# Substitutions in a minibinder and their predicted effects

The target is a bacterial large polyvalent protein-associated domain-containing protein, possibly a single domain of it.

Target sequence: MIPYQTKSKKLSGTSYGEVMRNAFAVYDEVKKKTKRRPYIRSAYFKKDKVFFDYFREHLFQKLPKERVRRLKYFKAACELVKNSKLGPIEKIESFEKKEVLYRFSGLTAEKDLFYIQIKEDRKKRLYFMSCFPETK

Starting binder sequence: MDPEVRELMSRLSPADRAEMMDTLKLVKRFYRAFAPGGSDDEDDDGPISPEVWRKLQVQSIAYKLELLAQQ

This is the structural model for those sequences.
């Protein structure tokens, strides 16, 4: 139940373009380490690869305002995946699809509460699905 | 350029249009960056359907116009 404290601040930017530019810089750091298909090795999942194949789909289902709001946490979210050994605060199982959705909590450097969701599919592959702040 | 996108862009100042053009390039690149199955080693992050691209452009410009209206 204790959120993982990151050292990452929220991404800066007062405009859509600024936030997108900064989020893309975080993506580039992840991509250059992996060469082809971006992933982060998860401390909680014993250094298994967490891929970003579905992040685009879920992020772009949102309107730009919400997309920007969520992207400000993208750097902290990536740090959480890489470094946190703390367990999920919630697990949701889909028996029909044989999938598990994990929710983890974290704090930005500013102490803002945020969450990430990771999907484990039928073949035990892991996917980063979303990041988002605590709603006030 | 799609007529709806052109009309929306015409509502922006010249400076805001230039900024939006740059923003749209980033949106397009970001949308393509996490394609299922991973990117190949190509510089191009893959194709985007004209329908999706038009939607992303309209949404981005409309959001900018919404923000300007709140000033």
């Amino acid at each position: 139940m204790i959120p993982y404290q990151t050292k990452s601040k929220k991404l800066s930017g007062t405009s859509y373009g600024e936030v997108m530019r900064n989020a893309f810089a975080v993506y580039d750091e992840v991509k250059k380490k992996t060469k082809r298909r971006p992933y982060i090795r998860s401390a909680y999942f014993k250094k298994d690869k967490v891929f970003f194949d579905y992040f685009r789909e879920h992020l772009f289902q949102k309107l730009p305002k919400e997309r920007v709001r969520r992207l400000k946490y993208f750097k902290a979210a990536c740090e959480l995946v890489k470094n946190s050994k703390l367990g999920p605060i919630e697990k949701i199982e889909s028996f029909e699809k044989k999938e598990v959705l994990y929710r983890f909590s974290g704090l930005t450097a500013e102490k803002d509460l945020f969450y990430i969701q990771i999907k484990e599919d039928r073949k035990k592959r892991l996917y980063f699905m979303s990041c988002f702040p605590e709603t006030k | 350029m799609d007529p709806e996108v052109r009309e929306l862009m015409s509502r922006l100042s010249p400076a805001d249009r230039a900024e939006m053009m740059d923003t749209l390039k980033l949106v397009k690149r970001f949308y393509r960056a996490f394609a299922p199955g991973g990117s190949d080693d190509e510089d191009d992050d893959g194709p985007i359907s004209p329908e999706v691209w038009r939607k992303l452009q309209v949404q981005s410009i409309a959001y900018k116009l919404e923000l300007l209206a709140q000033q």

Every structure and outcome here comes from computation, not from measurement.

1. Problem: In the starting binder, our first working design, Phe30 lies against target Met20, Ala23, Phe24, Phe60 and Leu71. What does p.Phe30Tyr do? Solution: Predicted affinity falls, so Phe30 stays. Tyrosine loses target Ala23 and Phe60, probably because its hydroxyl fits poorly in this nonpolar pocket.

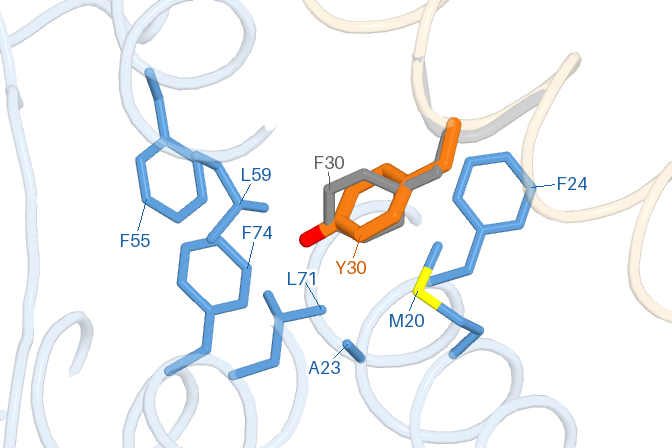
p.Phe30Tyr (old side chain gray, new orange) with target Met20, Phe24 and Leu71 (blue). In every panel, a dashed line is a polar contact in that particular model; the text goes by what most predictions agree on, which may be fewer bonds.

2. Problem: Binder Arg29 touches target Phe24, while binder Phe34 meets target Tyr27, Pro38, Phe52, Phe55 and Arg56. What follows from p.Arg29Trp with p.Phe34Trp? Solution: This mutant is expected to be a weaker binder and is dropped. Its pose is too uncertain to read contacts from, and neither tryptophan can be blamed individually.

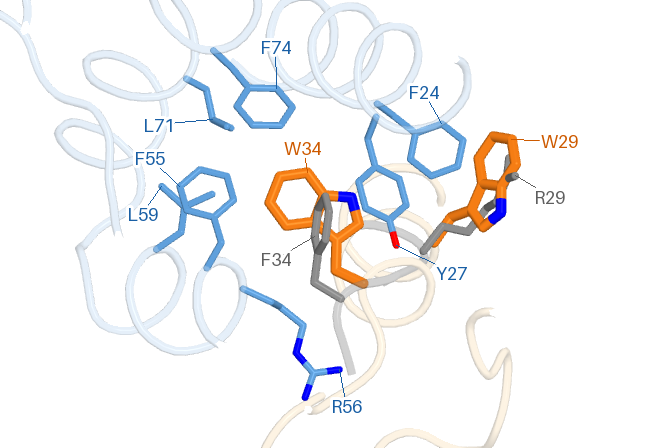
p.Arg29Trp and p.Phe34Trp with target Phe24, Tyr27 and Phe55.

3. Problem: Binder Val27 contacts target Tyr16 and Met20, and binder Gly38 grazes target Arg37. How does p.Val27Leu with p.Gly38Asp fare? Solution: Predicted affinity holds level, and neither is kept. Leucine trades its predecessor's partners for target Phe60, perhaps an even exchange, while aspartate remains peripheral.

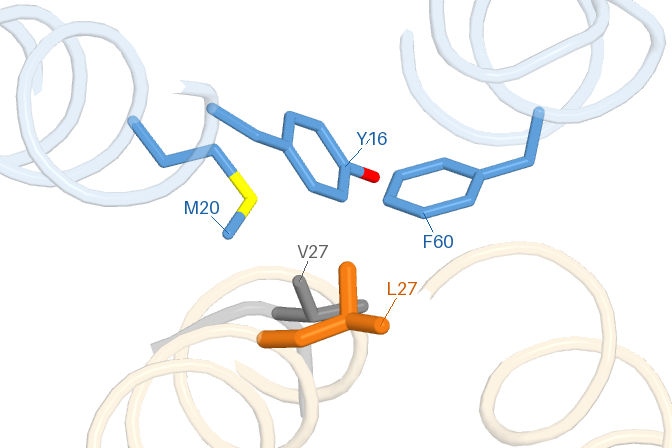
p.Val27Leu with target Tyr16, Met20 and Phe60.

4. Problem: Leu26, on the binder's second helix, rests against target Arg21. What happens with p.Leu26Asn? Solution: The modelled interface improves, and Asn26 enters the working design. It still touches Arg21, and binder Ala33 gains target Phe24, though other contacts lapse. A polar amide plausibly suits the charged neighbour better than leucine does.

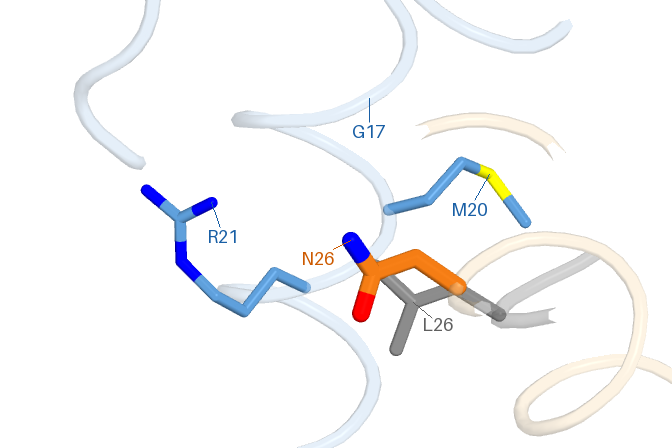
p.Leu26Asn with target Gly17, Met20 and Arg21.

5. Problem: Binder Asn26 touches target Arg21, whereas Asp41 in the binder's loop has no lasting partner. What about p.Asn26Gln with p.Asp41Gly? Solution: Predicted affinity rises, and both are carried forward. Glutamine keeps Arg21 and glycine finds no partner, so the contacts neither explain the gain nor assign the credit.

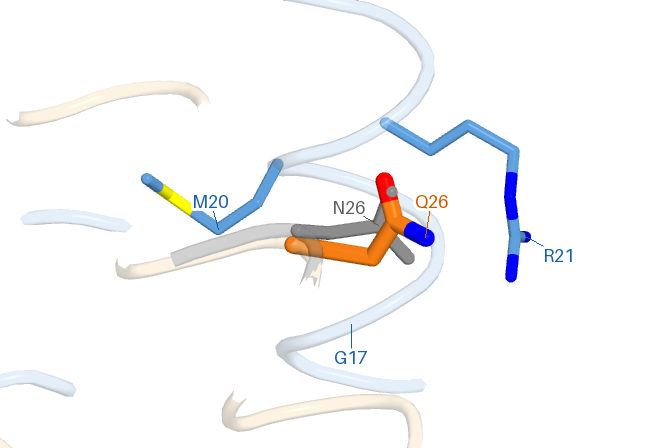
p.Asn26Gln with target Gly17, Met20 and Arg21.

6. Problem: Binder Phe34 now sits among target Tyr27, Phe52, Phe55 and Arg56. How does p.Phe34Met compare? Solution: It is predicted to stabilize the complex and joins the working design. Methionine exchanges target Phe52 for Phe60, binder Phe30 shifts its contacts toward target Tyr27, and the backbone of binder Gly37 hydrogen-bonds to target Asp53. A flexible nonpolar chain may settle among these aromatics more easily than a rigid ring.

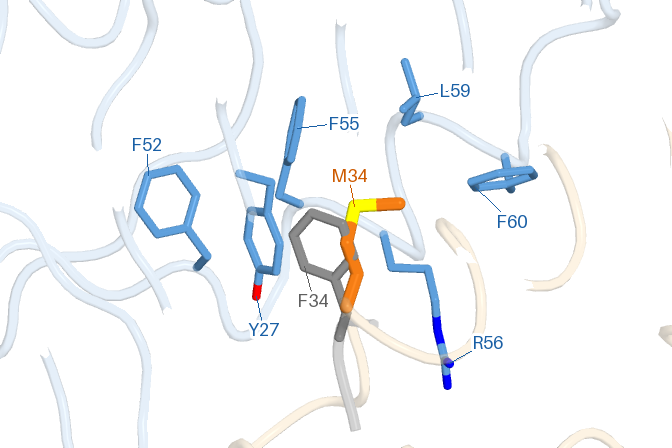
p.Phe34Met with target Tyr27, Phe52, Phe55, Arg56 and Phe60.

7. Problem: Ala35 in the binder's loop only brushes target Arg56. Does p.Ala35Gly matter? Solution: The modelled interface is about as good, and Ala35 stays. Glycine is equally marginal. The loop gains a backbone hydrogen bond to target Lys31 but loses those to Asp53 and Arg36.

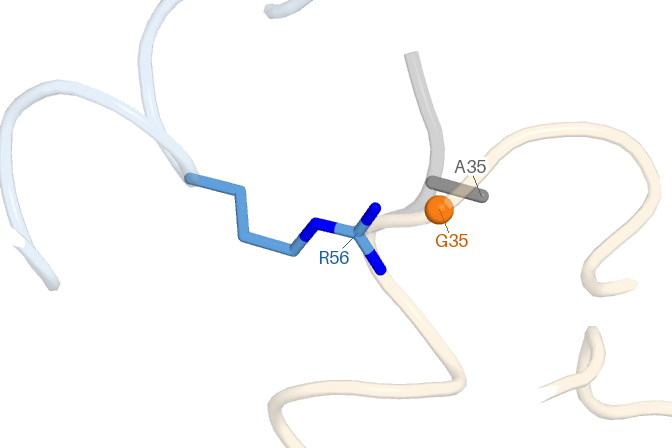
p.Ala35Gly with target Arg56.

8. Problem: Binder Phe30 now contacts target Met20, Ala23, Phe24, Tyr27 and Leu71. What would you expect from p.Phe30Val? Solution: Predicted affinity hardly moves, and Phe30 is retained. Valine touches target Met20, Phe24 and Phe60, suggesting that a smaller nonpolar group can serve here without an aromatic ring.

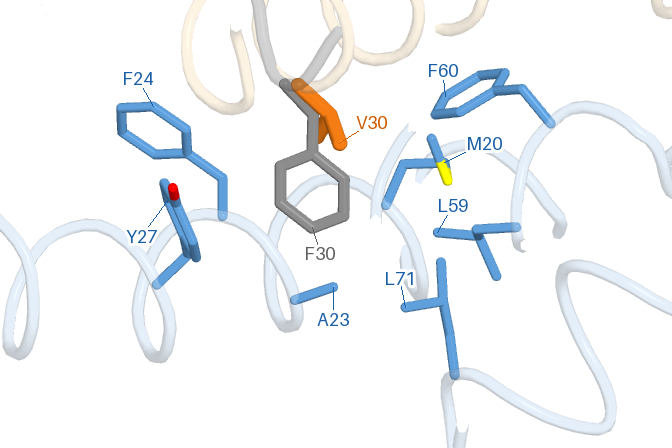
p.Phe30Val with target Met20, Phe24, Phe60 and Leu71.

9. Problem: Binder Gln26 leans on target Arg21, and binder Gly38 skims target Arg36, Arg37 and Pro38. What do p.Gln26Glu and p.Gly38Ala bring? Solution: Expected binding is similar, so neither is adopted. Alanine has no steady partner. Glutamate forms a salt bridge with Arg21 while binder Asp22 loses its own, so one charge pair may simply replace another.

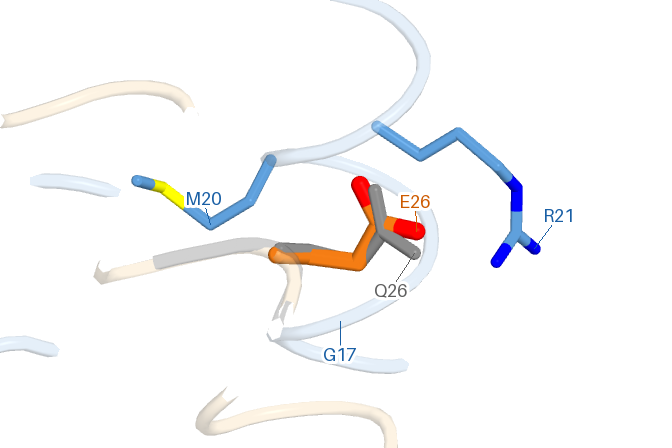
p.Gln26Glu with target Gly17, Met20 and Arg21.

10. Problem: Asp40 in the binder's loop forms a salt bridge with target Arg36. What is the effect of p.Asp40Tyr? Solution: The complex is predicted to be about as stable, and Asp40 remains. Tyrosine makes no lasting contact, which suggests that the bridge contributes little.

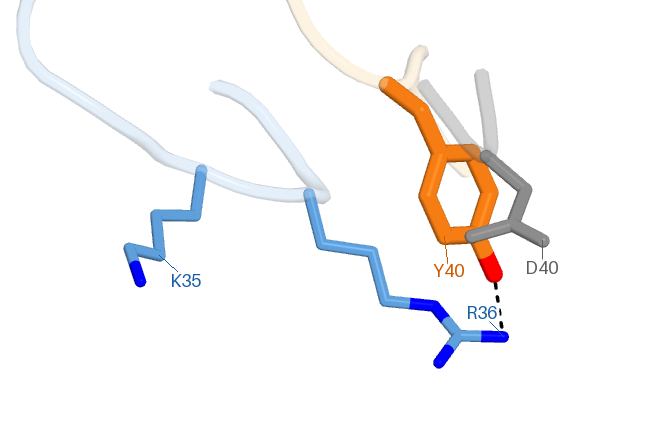
p.Asp40Tyr with target Lys35 and Arg36.

11. Problem: Binder Ala33 lies against target Phe24 and Tyr27. How does p.Ala33Tyr perform? Solution: Predicted affinity is essentially unchanged, so alanine stays. Tyrosine keeps those partners and hydrogen-bonds to target Asp28, with a backbone hydrogen bond to target Lys31 too. Losses in the binder's loop, including Asp45's salt bridge to that lysine, may offset these gains.

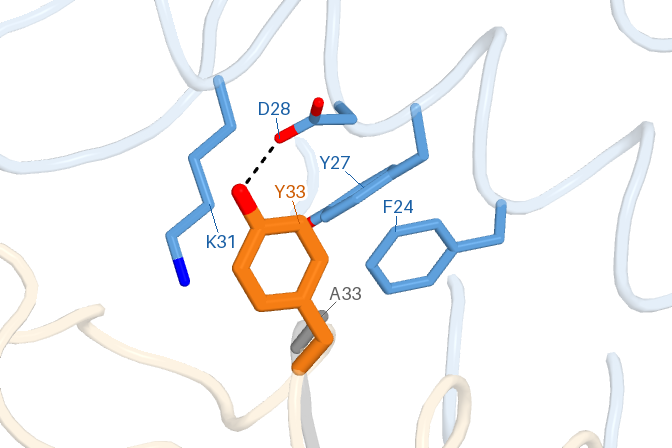
p.Ala33Tyr with target Phe24, Tyr27, Asp28 and Lys31.

12. Problem: Binder Thr23 meets target Tyr16 and Gly17, and binder Gln26 meets target Arg21. What comes of p.Thr23His with p.Gln26Trp? Solution: The modelled interface deteriorates sharply, and both are discarded. The old partners remain and tryptophan adds target Phe24, but binder Asp22's salt bridge and backbone hydrogen bonds from the loop disappear. Added bulk may disturb the helix's seating, though either substitution could be responsible.

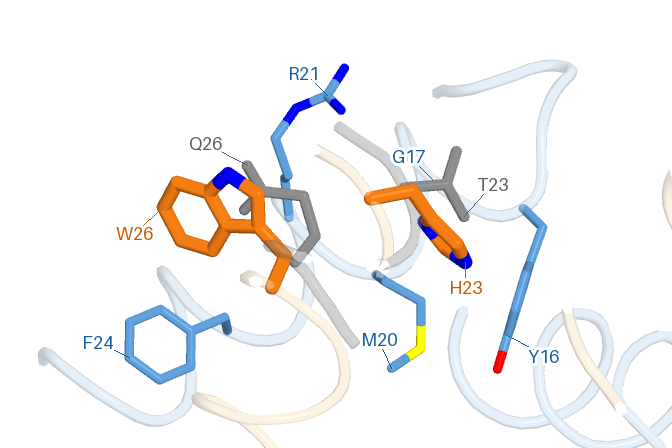
p.Thr23His and p.Gln26Trp with target Tyr16, Gly17, Arg21 and Phe24.

13. Problem: Binder Tyr31 lies along target Arg56 and Phe60, with a backbone hydrogen bond to the arginine. What does p.Tyr31Val change? Solution: It is predicted to destabilize the complex, so Tyr31 stays. Valine preserves the hydrogen bond and the Phe60 contact but seems too short to cover Arg56.

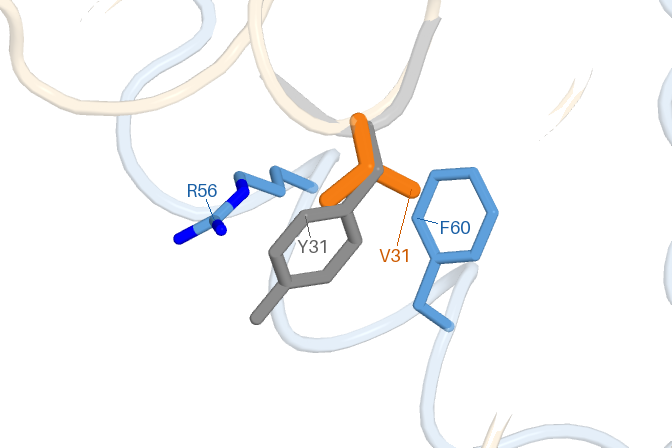
p.Tyr31Val with target Arg56 and Phe60.

14. Problem: Return to binder Phe30, amid target Met20, Ala23, Phe24, Tyr27 and Leu71. What about p.Phe30Trp? Solution: Predicted affinity falls steeply, and the mutant is set aside. Tryptophan additionally reaches target Phe55, Phe60 and Phe74, yet binder Ala33 leaves target Tyr27 and some loop contacts break. The larger ring probably fits only at its neighbours' expense.

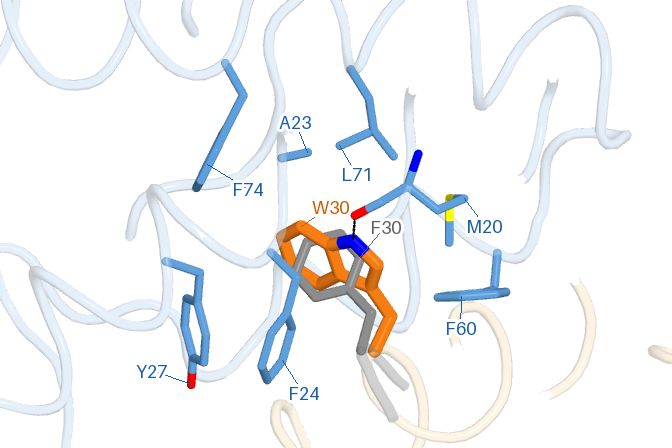
p.Phe30Trp with target Met20, Phe24, Phe60 and Phe74.

15. Problem: Binder Gln26 touches target Arg21, and binder Val27 touches target Tyr16 and Met20. How do p.Gln26Leu and p.Val27Leu fare together? Solution: The mutant is expected to be a weaker binder and is not kept. Leu26 adds target Met20 and Phe24, Leu27 switches to target Phe60, and binder Asp22 loses its salt bridge. Mutants 3 and 4 point to lost polarity at position 26 as the likelier cause, without proving it.

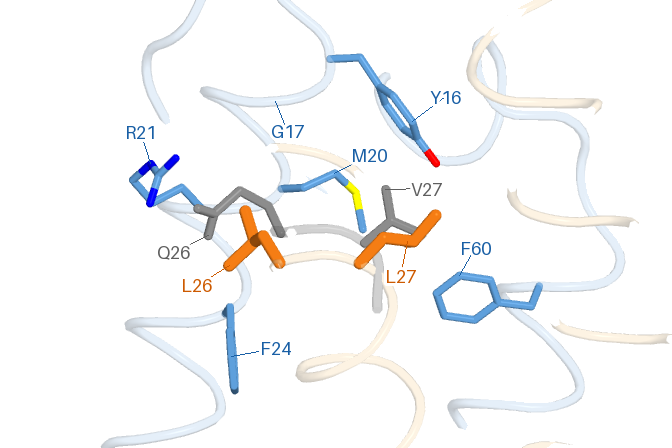
p.Gln26Leu and p.Val27Leu with target Tyr16, Met20, Arg21 and Phe60.

16. Problem: Asp45 in the binder's loop pairs with the charge of target Lys31. What follows from p.Asp45Asn? Solution: Predicted affinity stays about level, and Asp45 is retained. The neutral amide has no steady partner, so this salt bridge also appears dispensable.

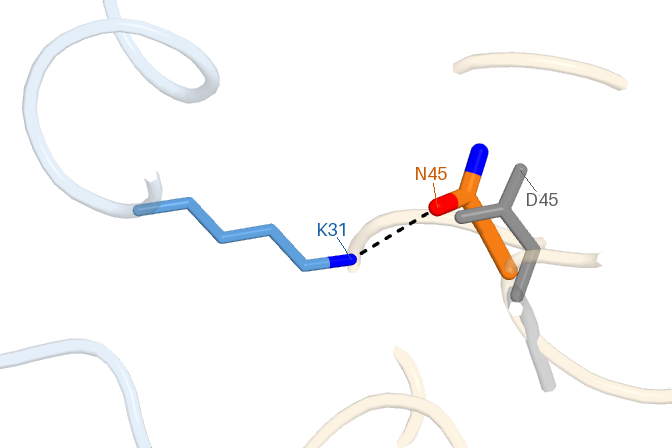
p.Asp45Asn with target Lys31.

17. Problem: Binder Val27 contacts target Tyr16 and Met20, beside binder Phe30 in its nonpolar pocket. What if p.Val27Ile accompanies p.Phe30Trp? Solution: The pair is predicted to destabilize the complex greatly and is dropped. Isoleucine keeps valine's partners and tryptophan adds target Leu59, while binder Ala33 again loses target Tyr27. The resemblance to mutant 14 suggests crowding by tryptophan.

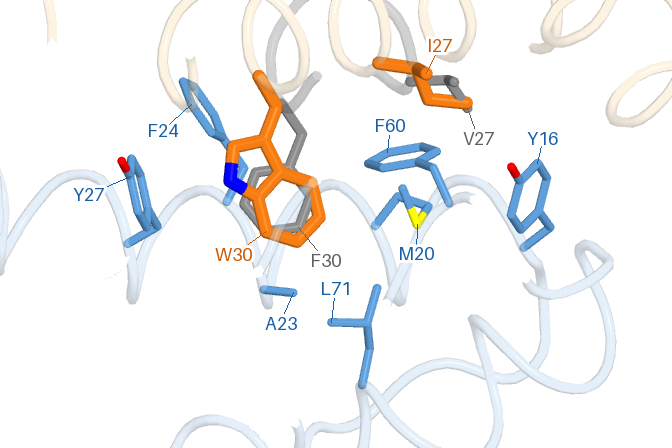
p.Val27Ile and p.Phe30Trp with target Tyr16, Met20, Phe24 and Tyr27.

18. Problem: Binder Gly38 lightly touches target Arg36, Arg37 and Pro38. What does p.Gly38Ser do? Solution: The modelled interface is comparable, and glycine stays. Serine only grazes the arginines, consistent with a peripheral position that also tolerates aspartate and alanine in paired substitutions.

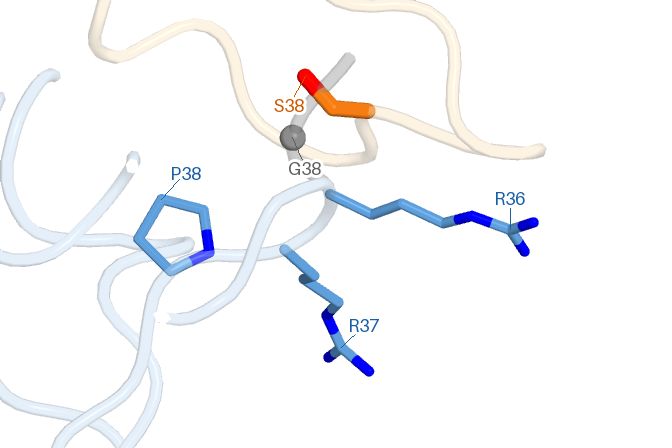
p.Gly38Ser with target Arg36, Arg37 and Pro38.

19. Problem: Binder Ser39 and target Arg36 share a hydrogen bond between their backbones. How does p.Ser39Glu compare? Solution: Expected binding is much the same, and serine remains. Glutamate holds no steady contact and binder Gly37 releases target Asp53, again suggesting that these loop bonds matter little.

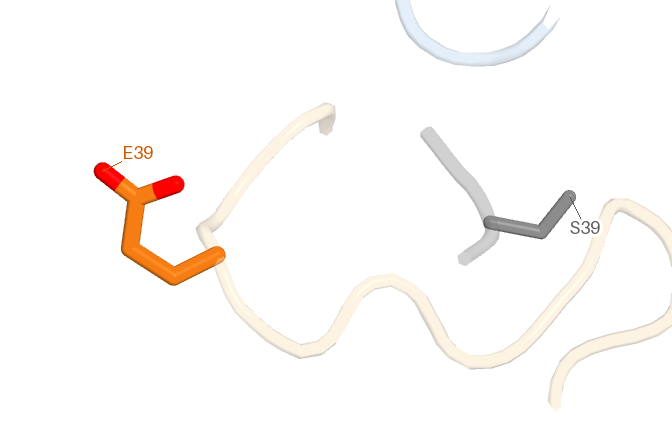
p.Ser39Glu, with the old binder overlaid on the new pose and no target residue near enough to draw.

The best design overall is mutant 6, which carries p.Leu26Gln, p.Phe34Met and p.Asp41Gly relative to the start. It is expected to be a far stronger binder than the starting design, and its interface is modelled with confidence.

Final sequence: MDPEVRELMSRLSPADRAEMMDTLKQVKRFYRAMAPGGSDGEDDDGPISPEVWRKLQVQSIAYKLELLAQQ

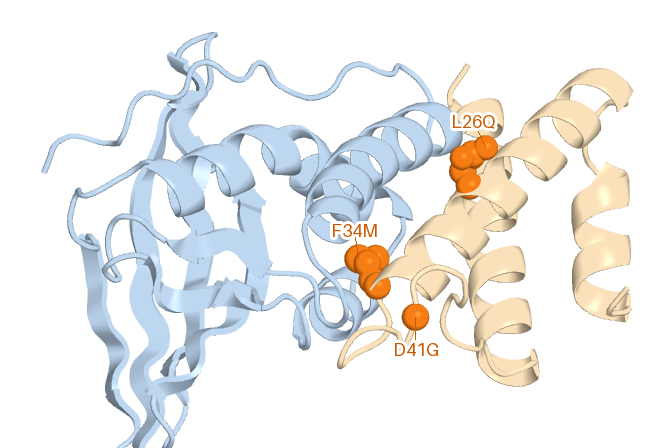
The final complex, with the target pale blue, the binder pale orange and side chains that differ from the start as orange spheres.

What, then, does this target want? The predictions favor a binder whose second helix lays moderately sized side chains across target Met20, Phe24, Tyr27, Phe55 and Phe60. On the binder, that means phenylalanine or valine at 30, methionine over phenylalanine at 34, and tyrosine over valine at 31. Binder position 26, beside target Arg21, does best with a polar residue such as glutamine. Binder Thr23 and Val27 cover target Tyr16, while the third helix contributes Leu56, Gln59, Ser60 and Tyr63, whose preferences remain untested.

The predictions disfavor tyrosine and especially tryptophan at binder position 30, as well as leucine at 26. Bulky replacements at 23 with 26, or 29 with 34, also fare poorly, though they are tested only in pairs. The binder's loop tolerates varied substitutions, and extra contacts alone are no guarantee of higher predicted affinity.